A tryptophan stood out in the binding site on VapC, an archaeal tRNA(fMet)-specific endonuclease, amid a largely helical surface of nonpolar residues interspersed with polar groups. A helical minibinder of 83 residues was modelled against this surface.

Target sequence: MTKIYIDTNIFFNVWNEEIDPKSGKALWKGSRELLKKTEKKEFEAITSITTIMEIVHVFRVRGKDYNEAIDDIKKLNISINAPDSWVMIKALEYQMEFELDPYDSIAFAIADTAGCEIFMTRDVKIIKNIKSKMRGAEPEEIL

Starting binder sequence: SAIDEFFDRIFKKFSKNLSPEQKKILKKDFDEMKERAIEFMEKYGISDDEDDEEIEKVLKLLQNILKIYKEIFNAYPLLELLQ

Predicted starting complex, target first:
Amino acid sequence: MTKIYIDTNIFFNVWNEEIDPKSGKALWKGSRELLKKTEKKEFEAITSITTIMEIVHVFRVRGKDYNEAIDDIKKLNISINAPDSWVMIKALEYQMEFELDPYDSIAFAIADTAGCEIFMTRDVKIIKNIKSKMRGAEPEEIL
Amino acid sequence: SAIDEFFDRIFKKFSKNLSPEQKKILKKDFDEMKERAIEFMEKYGISDDEDDEEIEKVLKLLQNILKIYKEIFNAYPLLELLQ
Repeated sequence: MTKIYIDTNIFFNVWNEEIDPKSGKALWKGSRELLKKTEKKEFEAITSITTIMEIVHVFRVRGKDYNEAIDDIKKLNISINAPDSWVMIKALEYQMEFELDPYDSIAFAIADTAGCEIFMTRDVKIIKNIKSKMRGAEPEEIL
Repeated sequence: SAIDEFFDRIFKKFSKNLSPEQKKILKKDFDEMKERAIEFMEKYGISDDEDDEEIEKVLKLLQNILKIYKEIFNAYPLLELLQ
């Protein structure tokens, strides 16, 4: 069973019903289908505590209750991983090697040390930058 | 050494309002991270000399990582809810 990491923007695609303004592509549809597959356990899916921290931050800034979002994630059979001391220093290494900001480097280090095969994200810079170590992909590429 | 002084300073700052049990956990994590950081510096040939520009760059990156670690450490109650 393929093990995948789910980046924060995949969740927001669905919650905000996001459409790519340039191409008109309904990003929310692809992300929703990916998350349905994780709910059905067609993938072994993880995300990170940093994803949860980002979600809580965004909802608080908007004056919204994040608990519904947390409940959604729980229903999707997605494991939430936290970094240990080893992973934090791997993140330092990955900042230097892959030109990742600190939050992205921690997320990637969690995904890598957990044995994820695919880093699911809409961020094409991340996909490009991690290519030598792990496949990054948008949902439409693996559906 | 620069790496020892850095970790001691950051630990003192982060542990200021923690319980004795929380300080013990944080200290263990910091000691493990320091050991791994020393290994990382050896891997990249980075001198632990305070006058060296390379260690200053590494310590800035490490400081950013440790700030996020503190945020994660403070989020443990939220993580327990997510179980």

All structures and effects on binding were computed from predictions of the interface, and none was measured. Each variant was made from, and compared with, the best design so far, termed the baseline. All mutations were in the binder.

The first variant combined E32M and K43F in helix 2, where E32 had hydrogen-bonded to target S85 and K43 had formed a salt bridge with target E93. With these mutations, the binder was predicted to hold the target far less firmly, and neither was kept. M32 only grazed S85, F43 found no stable partner, and binder D29 lost its backbone hydrogen bond to S85. Polar interactions had apparently been surrendered with little packing in return, although the cost could not be divided between the mutations.

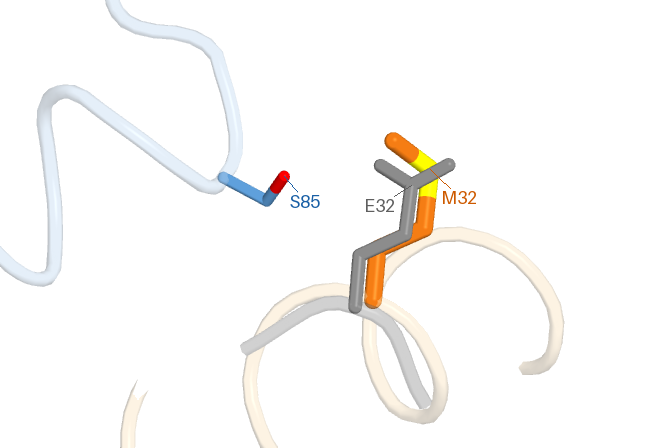
E32M beside target S85, with the old side chain in gray, the new one in orange and the target in blue. Here and below, any dashes link polar atoms that lie close in one sampled model; some don't hold up in repeat predictions, and the text doesn't count them.

F40L and L61M altered residues on helices 2 and 3 that both lay against target L92 and M96, with F40 also reaching E93 and L61 reaching Q95. This variant was expected to bind more tightly and became the baseline. L40 retained L92 and E93, and M61 rested on Q95 and M96, while binder Y44 gained target M96 and binder I65 gained target P102. A smaller leucine and a flexible methionine may have let the helices settle more closely, but neither was tested separately.

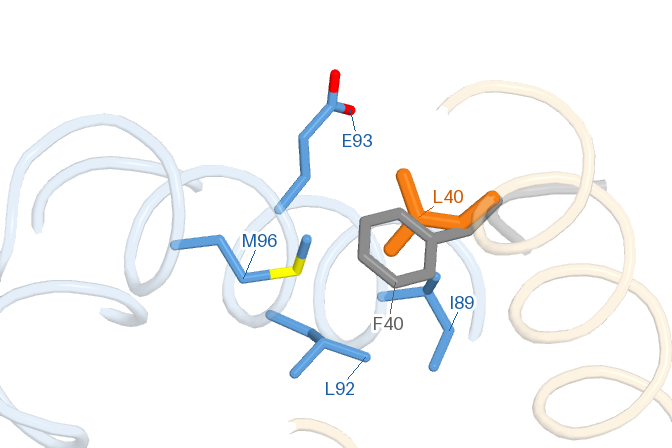
F40L with target I89, L92, E93 and M96.

I46L changed a loop residue that had only brushed target M96. Taken alone, it seemed likely to match the baseline in predicted binding and was not retained. L46 made no lasting contact, suggesting that the approach to M96 had contributed little.

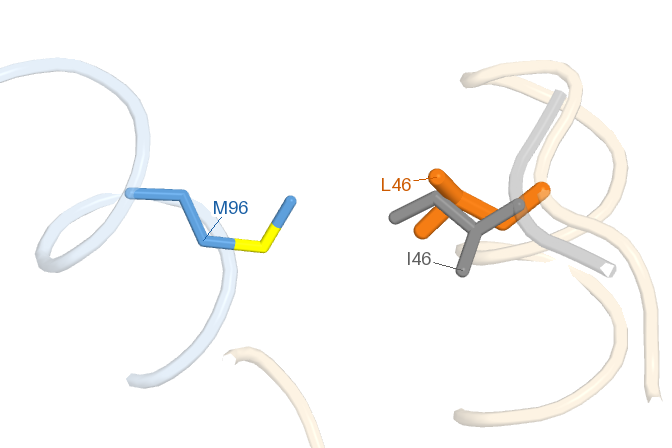
I46L near target M96.

Near the end of helix 3, L81F replaced a leucine that shared a backbone hydrogen bond with target K74. The modelled binder held the target about as firmly, and the baseline stood. F81 had no persistent target contact, so the bond to K74 appeared dispensable.

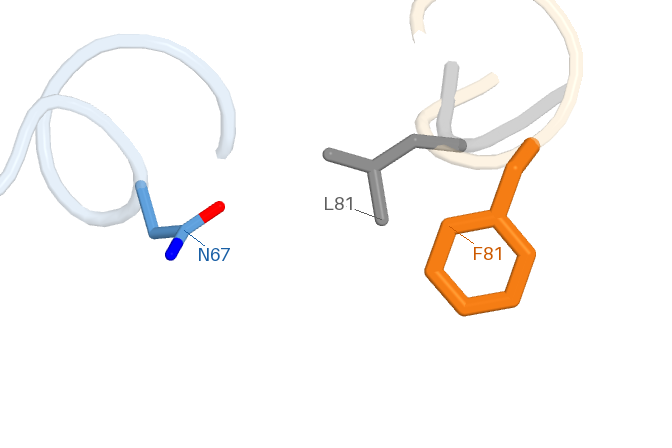
L81F near target N67.

K43L and I72A replaced the lysine paired with target E93 and a helix 3 isoleucine seated among target I49, M53 and P83. The variant was predicted to bind far less tightly and was discarded. L43 had no stable contact, and A72 scarcely reached I49 and M53. Binder V58 and L79 gained packing, but binder D29 and Y44 lost their hydrogen bonds. Losing the salt bridge, underfilling a hydrophobic patch, or both could have accounted for the decline.

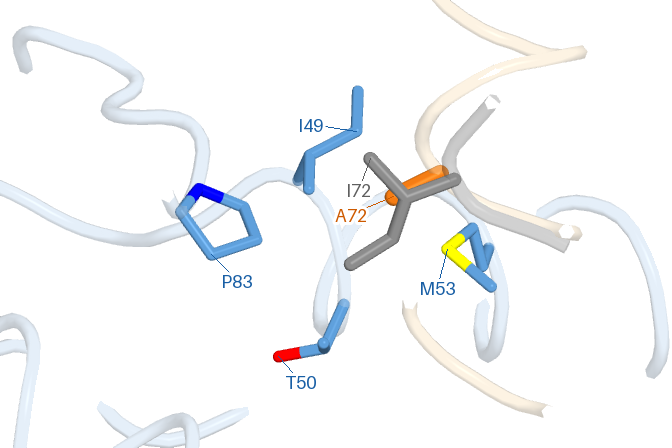
I72A with target I49, T50, M53 and P83.

L62E and E71R fell in helix 3, where L62 had contacted target L92, and E71 had lain against target M53 while hydrogen-bonding to Y103. This pair looked likely to weaken predicted binding greatly and was not kept. Both new residues retained the old partners, but binder M33 lost target S85 and M88, and binder D29 lost its backbone hydrogen bond. A carboxylate against nonpolar L92 was a plausible liability, though the charge reversal at position 71 may also have contributed.

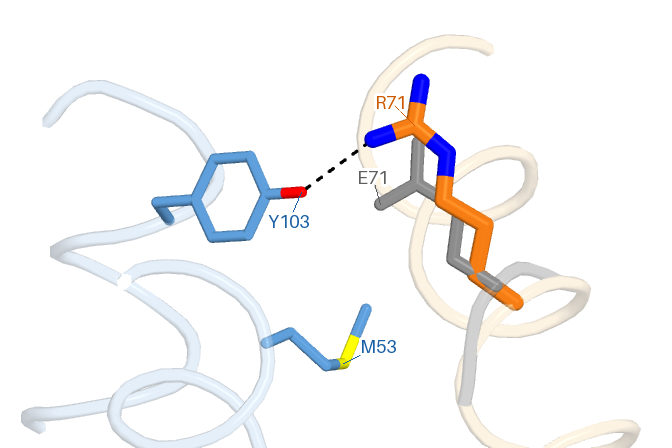
E71R with target M53 and Y103.

I65Y and Y69F changed the middle of helix 3, where I65 had fitted against target M88, A91, P102 and I106, and Y69 against M88. With both, the binder's computed hold was far weaker, and the baseline was unchanged. Y65 additionally reached target L92 and hydrogen-bonded to Q95 and S105, while F69 added target D84. However, binder D29 and Y44 lost their hydrogen bonds and binder M33 lost M88. The bulkier tyrosine may have enriched local contacts at the expense of the overall fit, but an effect of Y69F could not be excluded.

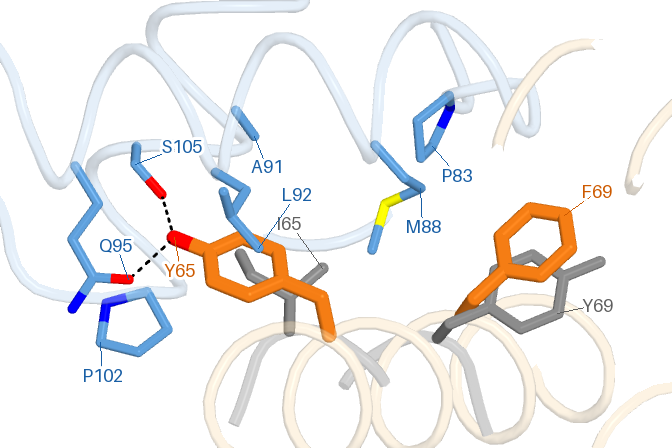
I65Y and Y69F among target P83, M88, A91, L92, Q95, P102 and S105.

L62I and L81K replaced the leucines beside target L92 and K74, respectively. The variant was expected to bind far less tightly and was set aside. I62 still met L92 and K81 had no stable partner, while binder D29, M33 and Y44 lost interactions. The local contacts did not explain so large a change, as L81F had shed the K74 bond without penalty. Altered branching at position 62 and the charge at 81 both remained possible causes.

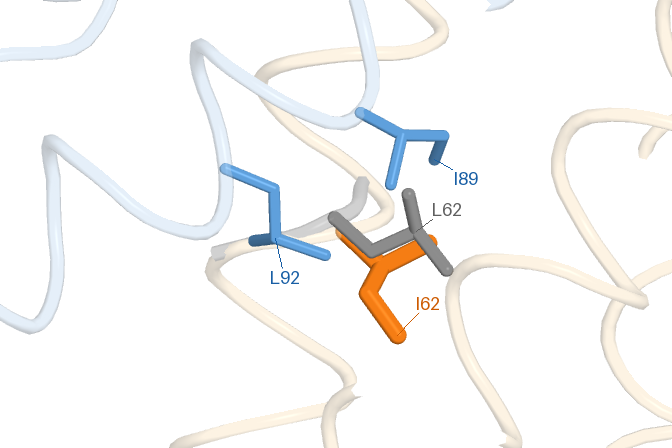
L62I with target I89 and L92.

V58T replaced a helix 3 valine in light contact with target L92. In isolation, it seemed likely to leave predicted binding about the same, and the valine stayed. T58 touched L92 just as lightly, so this peripheral position apparently tolerated a polar residue of similar shape.

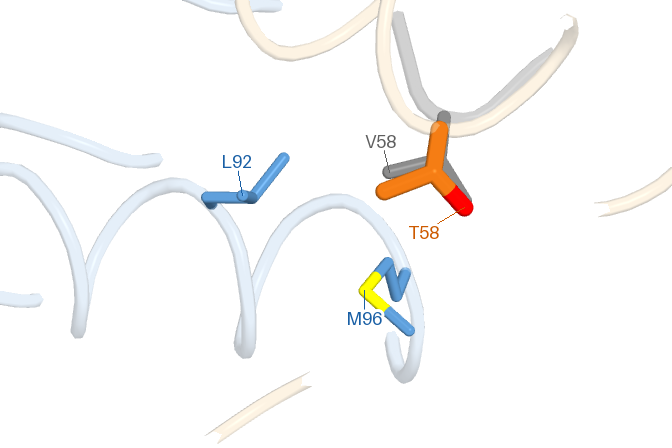
V58T with target L92 and M96.

I68Y, at a helix 3 residue nestled against target P102, Y103 and I106, was combined with L81R at the position hydrogen-bonded to target K74. The modelled binder held the target far less firmly, and neither mutation was carried forward. Y68 kept the same neighbours and R81 made no lasting contact. Despite new packing elsewhere, binder I65 lost target M88, and binder D29 and E71 lost their hydrogen bonds. The ring may have been too large, although the arginine's share was unresolved.

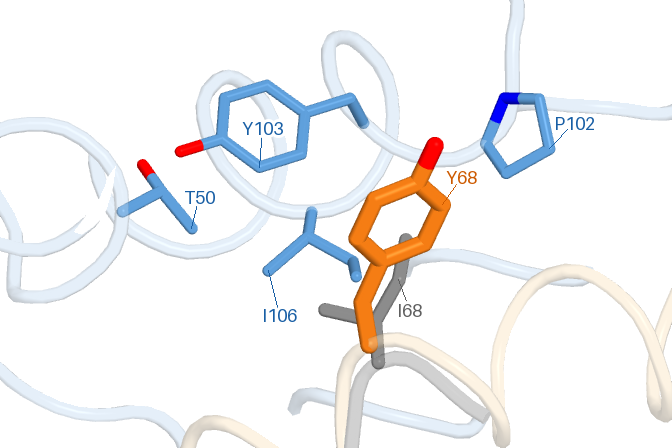
I68Y with target T50, P102, Y103 and I106.

M33Y and L81E replaced a helix 2 methionine lying across target S85, M88 and I89 and the leucine hydrogen-bonded to target K74. The variant was predicted to bind far less tightly and was dropped. Y33 retained the methionine's partners and E81 had no stable one, while binder Y44 lost target E93 and binder D29 lost its bond to S85. A rigid ring could have displaced helix 2, but every variant with a charge at position 81 had fared poorly, so the cause stayed ambiguous.

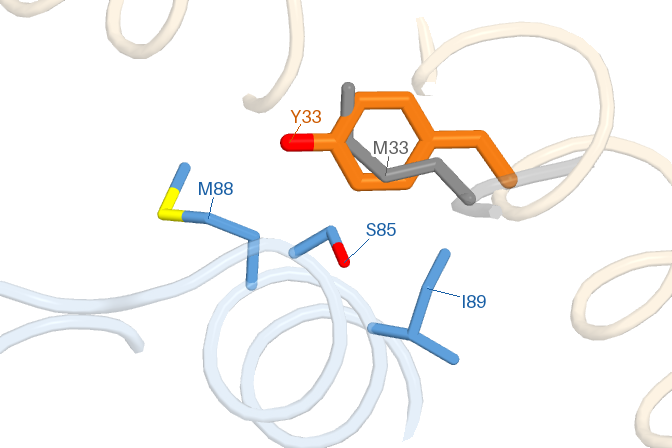
M33Y with target S85, M88 and I89.

R36Y replaced a helix 2 arginine that had rested on target W86 and I89. Taken alone, it was expected to tighten binding, and it joined F40L and L61M in the baseline. Y36 kept both partners and added target S85, and binder L40 gained I89. An aromatic ring probably complemented the tryptophan and isoleucine better than a flexible, charged chain did.

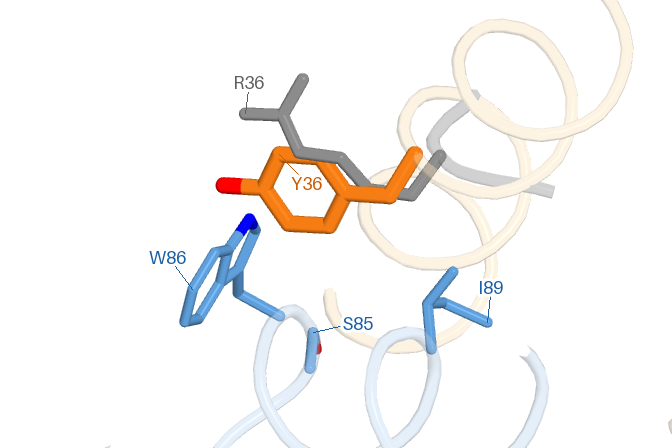
R36Y with target S85, W86 and I89.

Q83N shortened the C-terminal side chain, which had no regular target contact. The binder's computed hold was about as firm, and the mutation was not adopted. N83 was equally unengaged, consistent with a position outside the interface.

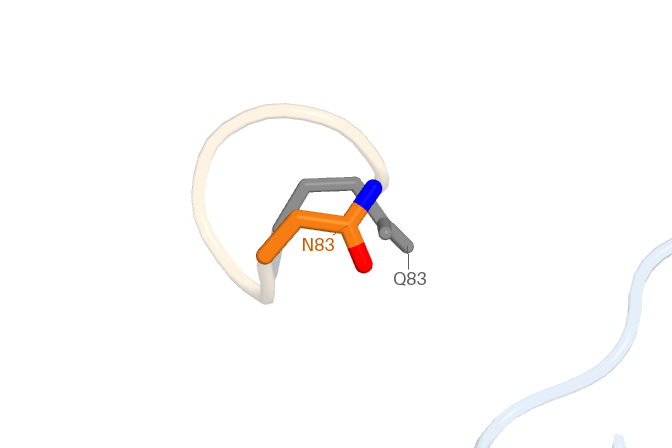
Q83N, with no target residue near enough to be drawn.

Y44K replaced a helix 2 tyrosine that had both leaned on and hydrogen-bonded to target E93. The variant was expected to bind about as well as the baseline, and the tyrosine stayed. K44 made only glancing contact with E93. The tyrosine thus seemed replaceable, perhaps because binder K43 already paired with that glutamate.

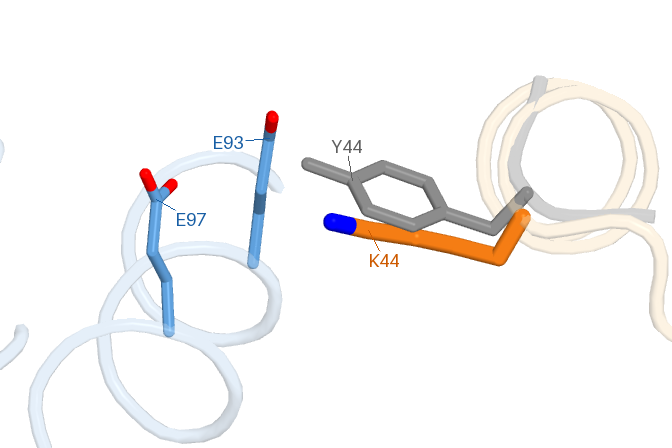
Y44K with target E93 and E97.

M33S and L40H placed polar residues in helix 2, where M33 had covered target S85, M88 and I89, and L40 had covered target I89, L92 and E93. Together they appeared to weaken predicted binding greatly and were rejected. The binder could not be positioned reliably, so no new contacts could be assigned. Loss of nonpolar cover was a likely cause, with the individual contributions unknown.

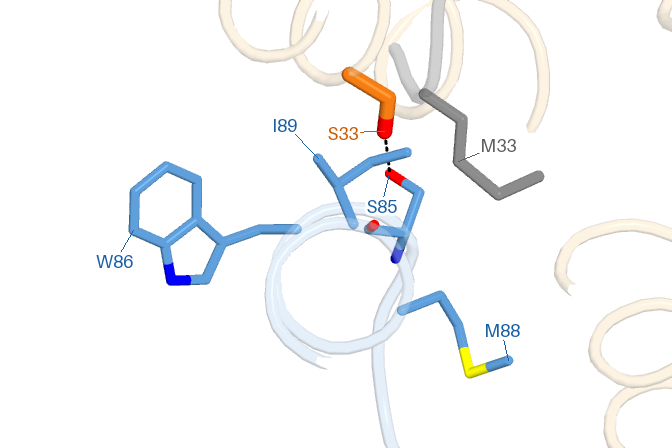
M33S with target S85, W86, M88 and I89.

L78A trimmed a helix 3 leucine that had skimmed target I52, V56 and Y66. The modelled binder held the target about as firmly, and the baseline stood. A78 had no stable contact and binder A75 lost target M53, suggesting that these interactions carried little weight.

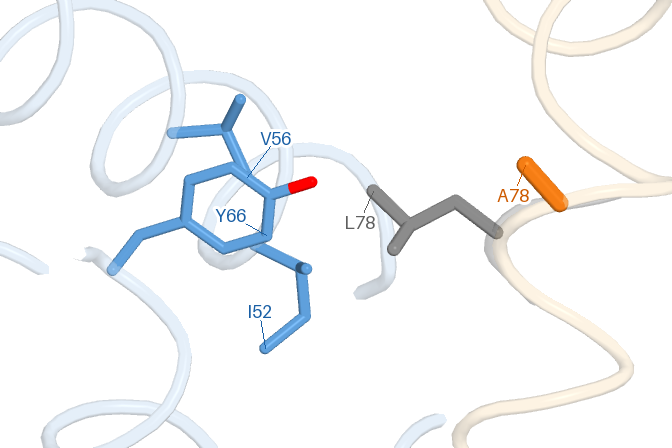
L78A with target I52, V56 and Y66.

F14Y and E71A changed a helix 1 residue without lasting target contact and the glutamate hydrogen-bonded to target Y103. The variant was predicted to bind about as well as the baseline and was not retained. Y14 remained unengaged and A71 only brushed target M53, so the Y103 bond appeared nonessential.

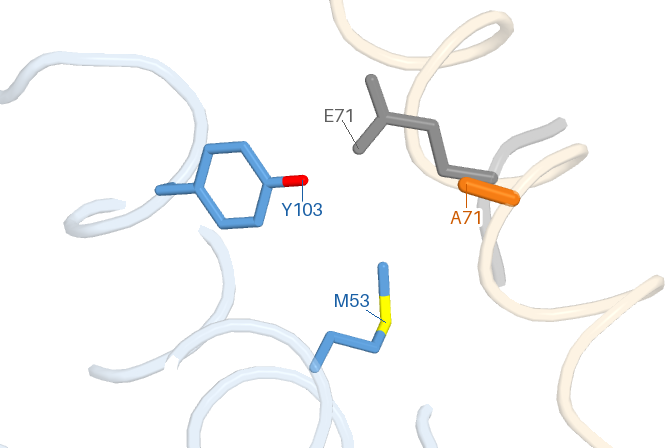
E71A with target M53 and Y103.

The best design carried R36Y, F40L and L61M. Its interface was modelled with confidence, and it was predicted to bind far more tightly than the starting binder.

Final binder sequence: SAIDEFFDRIFKKFSKNLSPEQKKILKKDFDEMKEYAIELMEKYGISDDEDDEEIEKVLKMLQNILKIYKEIFNAYPLLELLQ

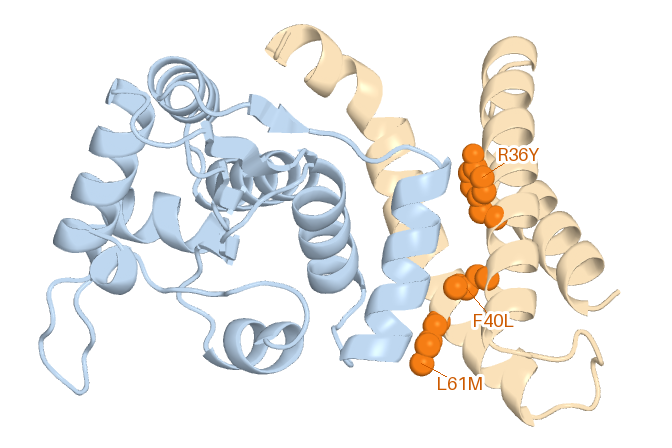
The final complex, with the target in pale blue, the binder in pale orange and the side chains that differ from the start as orange spheres.

Overall, the predictions favored a binder with tyrosine at position 36, against target W86 and I89, and medium-sized hydrophobic side chains along helices 2 and 3. Binder M33, L40, M61 and L62 covered the target helix from S85 to M96, binder I65 and I68 met target P102 and I106, and binder I72 covered target I49 and M53. The favored designs also kept polar links from binder D29 and E32 to target S85 and from binder K43 to target E93, whereas binder positions 44, 46, 58, 71, 78 and 83 each tolerated a substitution. The predictions disfavored variants with tyrosine at 33, 65 or 68, polar residues at 33 and 40, nonpolar residues at 32 or 43, alanine at 72, glutamate or isoleucine at 62, or a charge at 81, although each of these cautions rested on paired mutations.